# Mutations in an antibody Fv modelled against a Paenibacillus site-specific integrase

Target, a site-specific integrase from Paenibacillus (possibly a single domain): MNYIQGFEAYLRSKDRSENTVSCYIRDVLQFIAWYRGKTEYGLDKWIELDGVEYKKVLQSTNQAILTINRKIASINVFSQWMHQQGYIKEEIHIEAVRNKVVRQYRVVRSRSFCR

Starting Fv, with heavy (HC) and light (LC) chains each numbered sequentially: VH: EVQLQQSGPELVKPGASVKMSCKASGYTFTSNRMHWVKQKPGQGLEWIGYIGTRRGKTKYNEKFKGKATLTSDKSSSTAYMELSSLTSEDSAVYYCARDDTFEYWGQGTLVTVSA VL: DIVMTQSPATLSVTPGDRVSLSCRASQSILLLLHWYRQKSHESPRLLIKYADELDSGIPSRFSGSGSGSDFTLSINSVEPEDVGVYYCQNSNFDTFTFGSGTKLEIK

The predicted pose of the binder on its target:
């Protein structure tokens, strides 16, 4: 809960809309729940492998690639903030899921971002 | 298909202990916490605690500290709960449920404490 | 200790009615609120997670709203199979407390 409150304040300091803040917070809360349940560690122990594992978890769902990539982006922003605060020693970056075949048409589906 | 199969009903005497099981199948046992829930006849749900199945870390509802002991066995994909010093207040159905969203539940184990 | 307060305790309705079930947390739990339905002689079933996300296979007549400490489960047109007890649950990582339940009955 402590990290979430700080991250929320950070997002609001960036003039993000309420929908955008809620979207980031929802994605990060789901990651934290997974991380704590899976690893049984605190987020101060978060390492690159944990990001790789969570990406695999997301890919095992029936979610659209655009939704998965939005969640990955939220976690990357959270990792960057965690690093800036000194909570983790290195920034964790999760590579987005590639979609070579339908890249040109995914814009239509993204209009429902976090709504 | 994810399944949580719980052990059968128990009829026990006051002062005794009982140990029940929750066998998981259809997913990687070490990827999710296992929660335990109590429900007395005709009453609501009470959270007992969880066990992380990778490292065995536990968290208990304060009400159940000293009453319930949670363990698990990775090799059999089975979580266990032991209830000690049984009284009539412990007569209930006990459920296991997977992960912090409780998306999968066992069928319940009926414990009846009778002199 | 986070107390989850549900109201009403019992709700008697006619099929087709729109109903709302209230859940209040004694302190903020952000979006960490889930809803379950328990039919007679069954295990509970997850309906809504994170305040407003329907679980897979749950009919669209169910919806959730709220954040912080005040939450609502809505059924926009009650059907006979919706009879049961509805529980909300705090899921704030360290505590997982349930509300006392709302019993939904058909008149």
């Amino acid at each position: 809960m402590n990290y979430i409150q700080g991250f929320e304040a950070y997002l609001r300091s960036k003039d993000r809309s309420e929908n955008t803040v809620s979207c980031y917070i929802r994605d990060v809360l789901q990651f934290i729940a997974w991380y704590r349940g899976k690893t049984e560690y605190g987020l101060d122990k978060w390492i690159e492998l944990d990001g790789v594992e969570y990406k695999k978890v997301l890919q095992s769902t029936n979610q659209a690639i655009l939704t998965i990539n939005r969640k990955i982006a939220s976690i990357n922003v959270f990792s960057q903030w965690m690093h800036q605060q000194g909570y983790i020693k290195e920034e964790i970056h999760i590579e987005a899921v590639r979609n070579k075949v339908v890249r040109q048409y995914r814009v239509v589906r993204s209009r429902s971002f976090c709504r | 298909e994810v399944q949580l199969q719980q052990s059968g009903p128990e009829l026990v005497k006051p002062g005794a202990s009982v140990k029940m099981s929750c066998k998981a199948s259809g997913y990687t046992f070490t990827s999710n916490r296992m929660h335990w829930v109590k429900q007395k006849p005709g009453q609501g749900l009470e959270w007992i605690g969880y066990i992380g199945t990778r490292r065995g870390k536990t968290k208990y509802n304060e009400k159940f500290k000293g009453k319930a002991t949670l363990t698990s066995d990775k090799s059999s994909s089975t979580a266990y709960m032991e209830l000690s010093s049984l009284t009539s207040e412990d007569s209930a159905v006990y459920y296991c449920a997977r992960d912090d969203t409780f998306e999968y539940w066992g069928q319940g184990t009926l414990v009846t404490v009778s002199a | 200790d986070i107390v989850m307060t549900q109201s009403p305790a019992t709700l008697s309705v006619t099929p087709g009615d729109r109903v709302s079930l209230s859940c209040r947390a004694s302190q903020s739990i952000l979006l960490l609120l889930h809803w379950y339905r328990q039919k007679s002689h069954e295990s509970p079933r997850l309906l809504i997670k994170y305040a407003d996300e329907l679980d897979s296979g749950i009919p669209s007549r169910f919806s959730g709203s709220g954040s912080g400490s005040d939450f609502t489960l809505s059924i926009n047109s009650v059907e006979p199979e919706d009879v049961g007890v509805y529980y909300c649950q705090n899921s704030n990582f360290d505590t997982f407390t349930f509300g006392s339940g709302t019993k939904l009955e058909i008149k």

All structures and changes in binding described here were predicted by computation, and none was measured.

## HC Arg54Gly

In the starting design, which served as the first reference, HC Arg54 in CDR-H2 donated or accepted a backbone hydrogen bond with target Glu40 and lay near the like-charged Lys38. The complex with the Arg54Gly variant was predicted to be much less tight than the reference. No reliable binding geometry emerged. Although glycine removed a possible charge repulsion, it may also have left the loop too flexible to hold its backbone against Glu40.

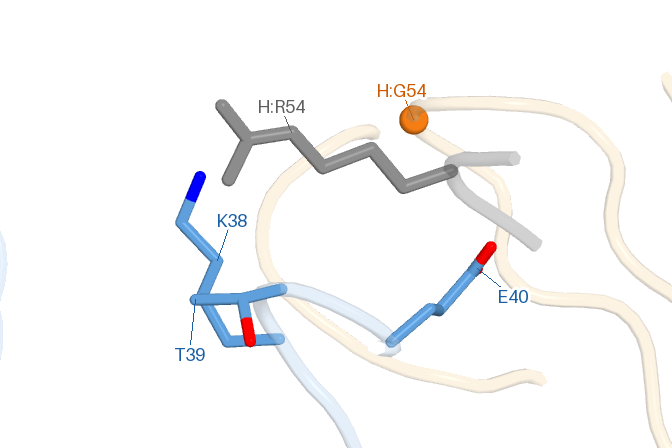
HC Arg54Gly beside target Lys38, Thr39 and Glu40, with the old side chain in gray, the new one in orange and target residues in blue. Throughout, dashed lines are the polar contacts of just the one model drawn; only those that persist from model to model count as bonds in the text.

## LC Glu53Asp

LC Glu53 in CDR-L2 formed a salt bridge with target Arg26 and a hydrogen bond with Gln30. Relative to the reference, Glu53Asp made the predicted interaction neither stronger nor weaker, and it was not retained. The shorter aspartate only grazed both residues. Elsewhere, the LC Phe93 backbone gained a hydrogen bond to target Arg36, while HC Lys57 lost one to the Glu40 backbone. The glutamate's bonds appeared dispensable, perhaps because neighbouring LC Asp52 also paired with Arg26.

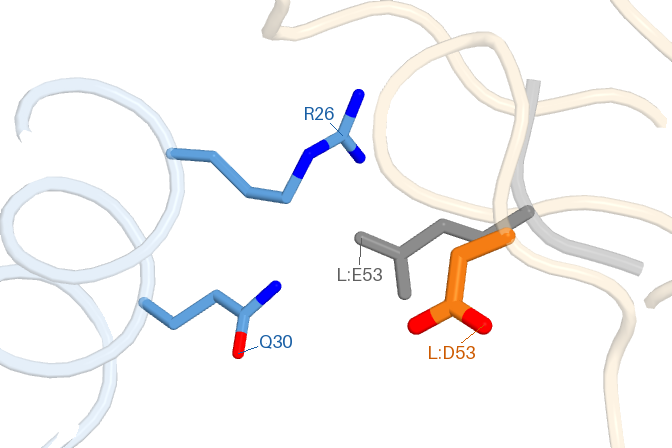
LC Glu53Asp with target Arg26 and Gln30.

## HC Ser31Tyr

HC Ser31 in CDR-H1 made only marginal contact with target Lys38. In terms of predicted binding, the Ser31Tyr variant was impaired. The tyrosine packed against Lys38, and HC Arg33 came to rest against target Arg36. The ring may have been too bulky for this site, or pressing the arginines together may have been costly.

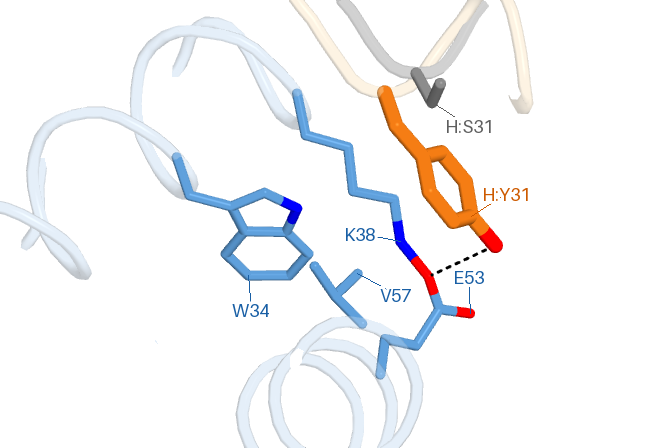
HC Ser31Tyr with target Trp34, Lys38, Glu53 and Val57.

## LC Tyr50Gln

LC Tyr50 in CDR-L2 packed against target Gln30, and its backbone was hydrogen-bonded to Arg26. The Tyr50Gln variant was predicted to bind far less tightly than the reference. It could not be placed on the target with confidence. Glutamine could in principle make the same backbone bond, so the likelier loss was the broad, rigid ring lying against the target helix.

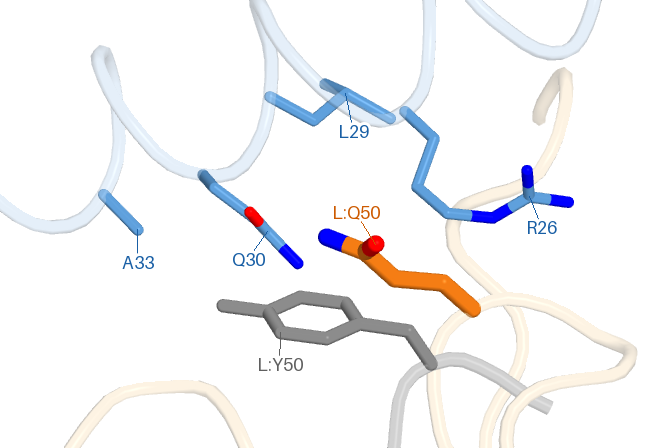
LC Tyr50Gln with target Arg26, Leu29, Gln30 and Ala33.

## HC Asp100Phe

HC Asp100 in CDR-H3 lay just within reach of target Ala33. Asp100Phe strengthened the predicted interaction, and this variant became the reference. The phenylalanine packed onto Ala33. An alanine methyl group offers a carboxylate no partner, so covering it with a large nonpolar ring probably added hydrophobic contact and avoided the cost of shielding a charge from water.

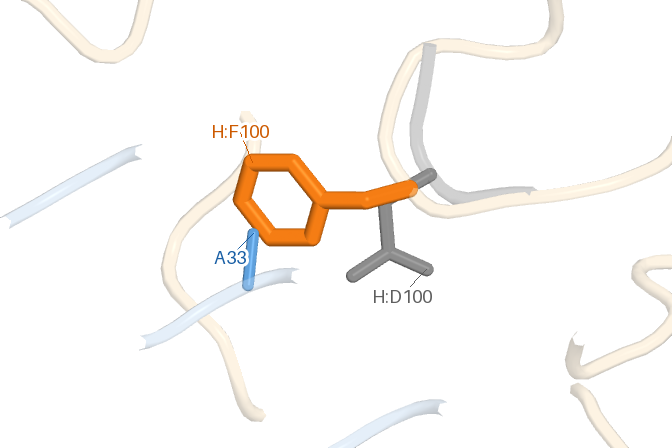
HC Asp100Phe with target Ala33.

## HC Gly52Tyr

HC Gly52 in CDR-H2 was in faint contact with target Glu40. Predicted binding was severely impaired in the Gly52Tyr variant, leaving Asp100Phe as the reference. The model gave no dependable arrangement of the complex. Because the backbone of HC residues 54 to 57 wrapped around Glu40, a large ring here plausibly intruded on the space that the glutamate needed.

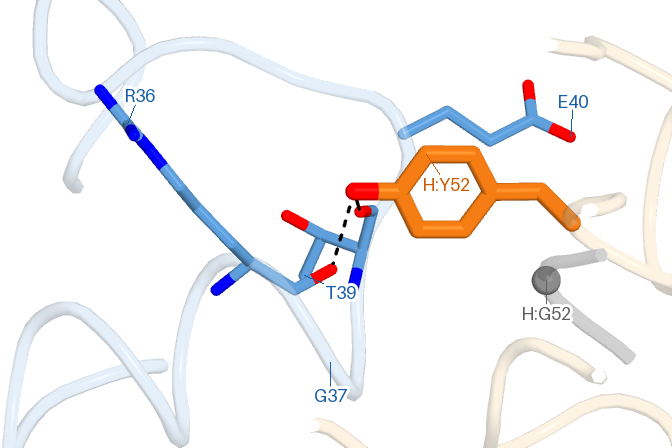
HC Gly52Tyr with target Arg36, Gly37, Thr39 and Glu40.

## HC Ser31Asn

HC Ser31, at the fringe of target Lys38, was next replaced with asparagine. The resulting complex was predicted to be tighter than the reference, and Ser31Asn was carried forward with Asp100Phe. Asn31 packed against Lys38, while HC Arg54 gained both packing on that lysine and a hydrogen bond to its backbone. Tyrosine had also reached Lys38, so that contact alone was not the explanation. The compact amide may instead have left room for Arg54 to settle against the target.

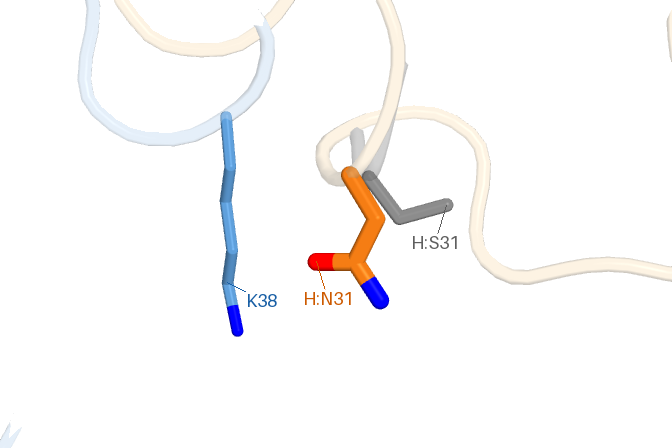
HC Ser31Asn with target Lys38.

## LC Asp52Val

LC Asp52 in CDR-L2 formed a salt bridge with target Arg26. Relative to the reference, Asp52Val left the computed interaction about as strong, and the aspartate was kept. Valine packed against Arg26. LC Tyr50 lost its backbone hydrogen bond to that arginine but gained packing on it and on target Leu29. Nonpolar contact with the long arginine side chain may have compensated for the lost polar bonds.

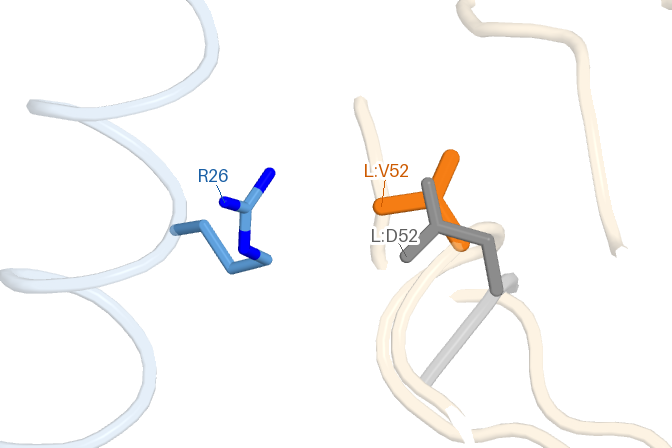
LC Asp52Val with target Arg26.

## LC Leu30Met

LC Leu30 in CDR-L1 rested against target Met1 and Ile4. Predicted binding was essentially unchanged in the Leu30Met variant, which was not adopted. Methionine left Met1 and extended across target Ile4, Gln5, Glu8 and Ile25. Its wider reach brought no clear benefit, possibly because ordering such a flexible side chain offset the additional packing.

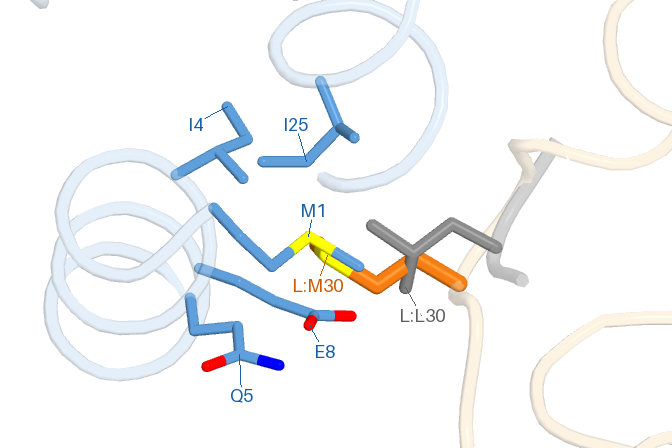
LC Leu30Met with target Met1, Ile4, Gln5, Glu8 and Ile25.

## HC Phe100Val

HC Phe100, introduced earlier, covered target Ala33. The complex with the Phe100Val variant was predicted to be much looser than the reference. Valine still packed on Ala33, and HC Arg33 gained contact with target Gly37, so the contacts alone did not account for the size of the loss. A short, branched side chain presumably filled much less of the space over the alanine than the ring had.

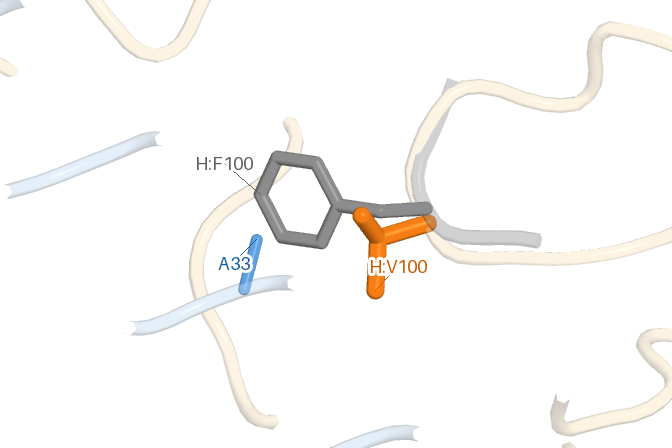
HC Phe100Val with target Ala33.

## LC Leu30Tyr

LC Leu30, still packed on target Met1 and Ile4, was changed to tyrosine. Relative to the reference, Leu30Tyr made the predicted interaction stronger, and it joined HC Ser31Asn and HC Asp100Phe in a new reference. The ring lay against target Ile4, Glu8, Ile25 and Leu29, and the tyrosine formed a hydrogen bond with Glu8. Unlike leucine or methionine, it offered both a rigid face for the aliphatic patch and a hydroxyl for the adjacent carboxylate, which probably explained the gain.

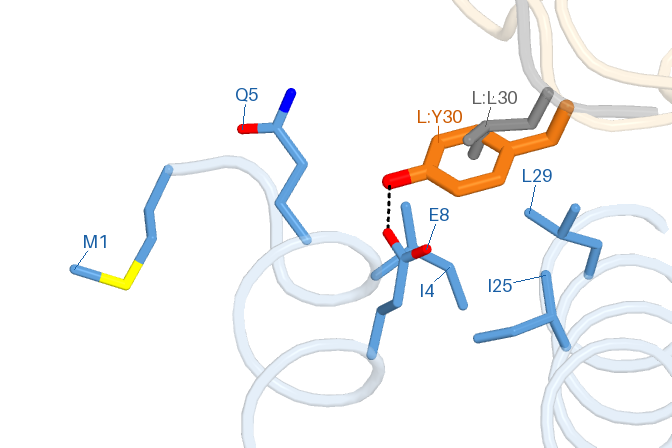
LC Leu30Tyr with target Met1, Ile4, Gln5, Glu8, Ile25 and Leu29.

## HC Gly52Ala

HC Gly52, which only brushed target Glu40, was given a methyl group. Binding of the Gly52Ala variant was predicted to be impaired, and the glycine was kept. Alanine packed against Glu40, but HC Lys57 lost its own packing on that residue. Even this small addition seemed to disturb the fit of CDR-H2 around the glutamate.

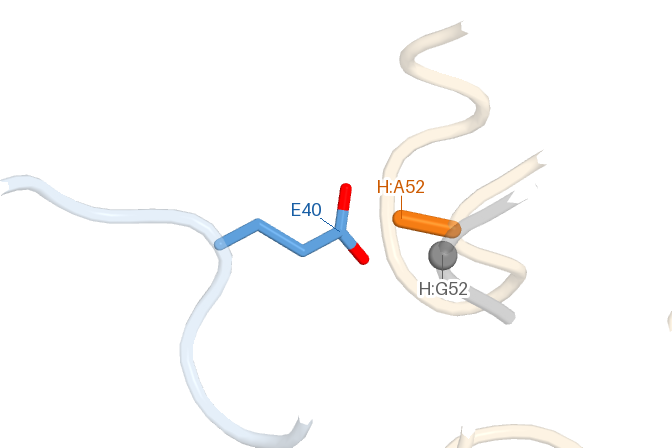
HC Gly52Ala with target Glu40.

## HC Gly52Gln

The same glycine at the edge of target Glu40 was then replaced with glutamine. The Gly52Gln variant was predicted to bind less tightly than the reference. Gln52 packed on Glu40 and hydrogen-bonded to the backbone of target Gly37 and Lys38, and HC Arg33 gained a salt bridge with Glu40. However, HC Arg54 and HC Arg55 lost their backbone bonds to Glu40, and Arg54 no longer packed on Lys38. As with tyrosine and alanine, a side chain here appeared to compete with the loop's existing hold.

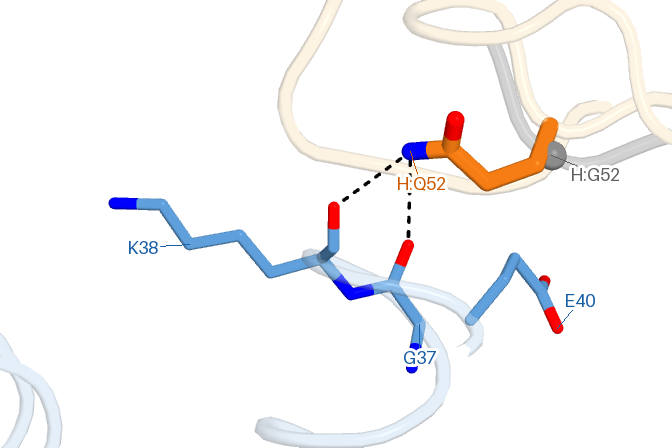
HC Gly52Gln with target Gly37, Lys38 and Glu40.

## HC Phe100Leu

HC Phe100, lying over target Ala33, was changed to leucine. Relative to the reference, Phe100Leu weakened the predicted interaction, and phenylalanine stayed. Leucine still packed on Ala33. New contacts joined HC Arg33 to target Gly37 and LC Phe93 to Met1, and LC Asp94 formed a salt bridge with Arg36, but HC Arg54 lost its bond to the Lys38 backbone. Taken with the valine result, this suggested that the site rewarded the size or flatness of the ring rather than hydrophobicity alone.

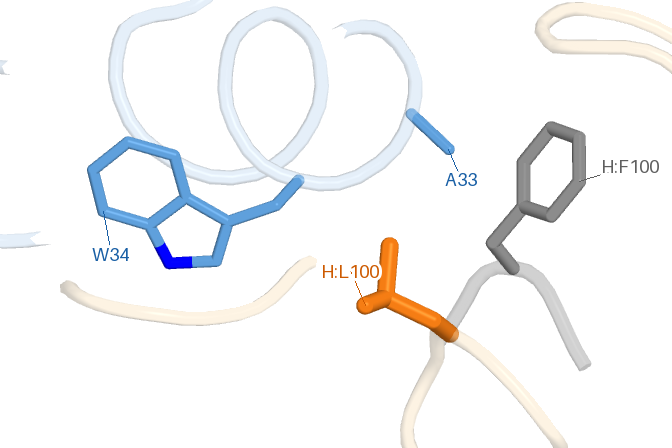
HC Phe100Leu with target Ala33 and Trp34.

## LC Phe93Tyr

LC Phe93 in CDR-L3 packed against target Leu29, Ile32, Ala33 and Arg36. Predicted binding of the Phe93Tyr variant was about the same, and the reference was retained. The tyrosine left that patch and only skimmed target Asn2 and Gln5, while HC Arg33 gained packing on Gly37. The hydroxyl may have favored a more polar setting, but the contacts did not explain why giving up the packing cost so little.

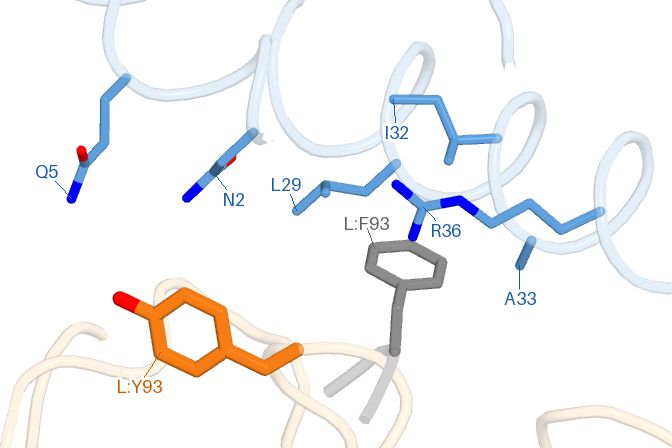
LC Phe93Tyr with target Asn2, Gln5, Leu29, Ile32, Ala33 and Arg36.

## HC Thr30Ser

HC Thr30 in CDR-H1 had only a glancing contact with target Lys38. The complex with the Thr30Ser variant was predicted to be about as tight as the reference, and the mutation was not kept. Serine remained equally peripheral, and LC Tyr30 lost its packing on target Glu8. The threonine methyl group evidently contributed little.

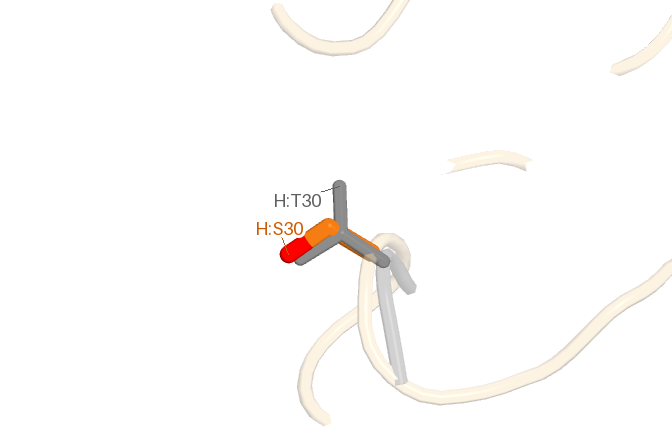
HC Thr30Ser, with no target residue near enough to be drawn.

## HC Gly56Thr

HC Gly56 in CDR-H2 was hydrogen-bonded through its backbone to target Glu40. Relative to the reference, Gly56Thr neither strengthened nor weakened the predicted interaction, and it was not carried forward. Threonine preserved the backbone bond and added no contact. In contrast to HC position 52, this site seemed to have room for a small side chain.

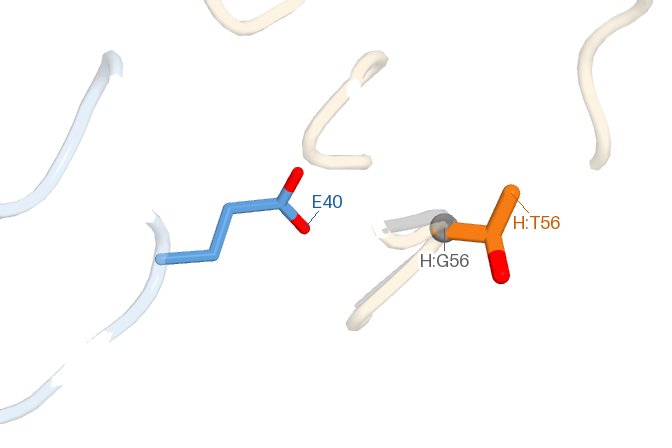
HC Gly56Thr with target Glu40.

## HC Arg55Tyr

HC Arg55 in CDR-H2 packed on target Glu40 and Tyr41, made hydrogen bonds to Tyr41 and the Thr39 backbone, and bonded to Glu40 through its own backbone. Predicted binding was impaired in the Arg55Tyr variant, so the arginine remained. Tyrosine kept the packing and the Glu40 bond but lost the bonds to Thr39 and Tyr41. The HC Thr53 backbone gained a bond to Glu40, whereas HC Arg54 lost its bond to the Lys38 backbone and LC Tyr30 its packing on target Leu29. The ring probably could not replace the reach and hydrogen-bond donors of arginine.

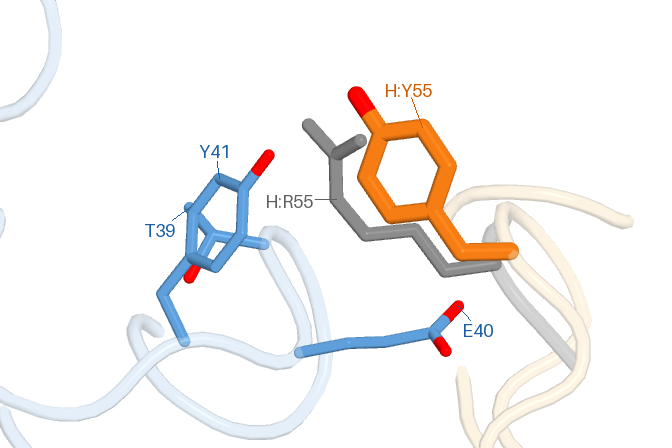
HC Arg55Tyr with target Thr39, Glu40 and Tyr41.

## Final design

The best design combined HC Ser31Asn, HC Asp100Phe and LC Leu30Tyr. It was predicted to bind far better than the starting Fv, with a confidently modelled interface.

Final sequence: VH: EVQLQQSGPELVKPGASVKMSCKASGYTFTNNRMHWVKQKPGQGLEWIGYIGTRRGKTKYNEKFKGKATLTSDKSSSTAYMELSSLTSEDSAVYYCARDFTFEYWGQGTLVTVSA VL: DIVMTQSPATLSVTPGDRVSLSCRASQSIYLLLHWYRQKSHESPRLLIKYADELDSGIPSRFSGSGSGSDFTLSINSVEPEDVGVYYCQNSNFDTFTFGSGTKLEIK

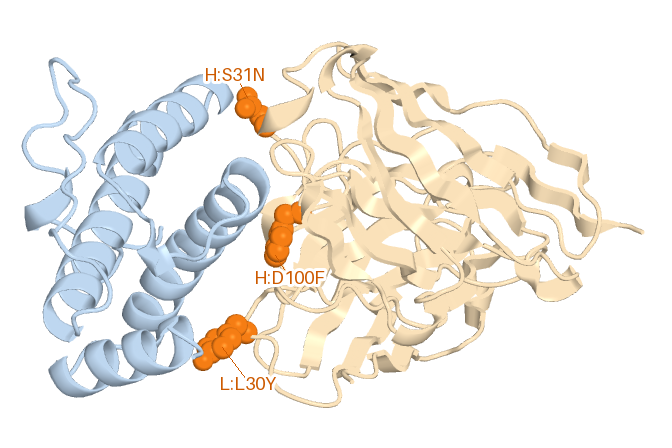
The final complex, with the target in pale blue, the binder in pale orange and side chains that differ from the start as orange spheres.

## What the predictions favored

On the target's helical surface, the predictions favored aromatic side chains: HC Phe100 over Ala33, LC Tyr50 against Gln30, and LC Tyr30 on Ile4, Ile25 and Leu29 with a hydrogen bond to Glu8. Around target Lys38 to Tyr41, they favored a CDR-H2 backbone closed around Glu40, with glycine at HC 52, arginines at HC 54 and 55, and a compact asparagine nearby at HC 31.

Either salt bridge to target Arg26, from LC Asp52 or LC Glu53, could be given up singly with little predicted effect, and the mutations tested at HC 30, HC 56 and LC 93 were also tolerated. The predictions argued against each side chain tried at HC 52, aliphatic or acidic residues at HC 100, glutamine at LC 50, glycine at HC 54, and tyrosine at HC 31 or 55. Added contacts were a poor guide on their own, especially when they displaced the hold of CDR-H2 on Lys38 and Glu40.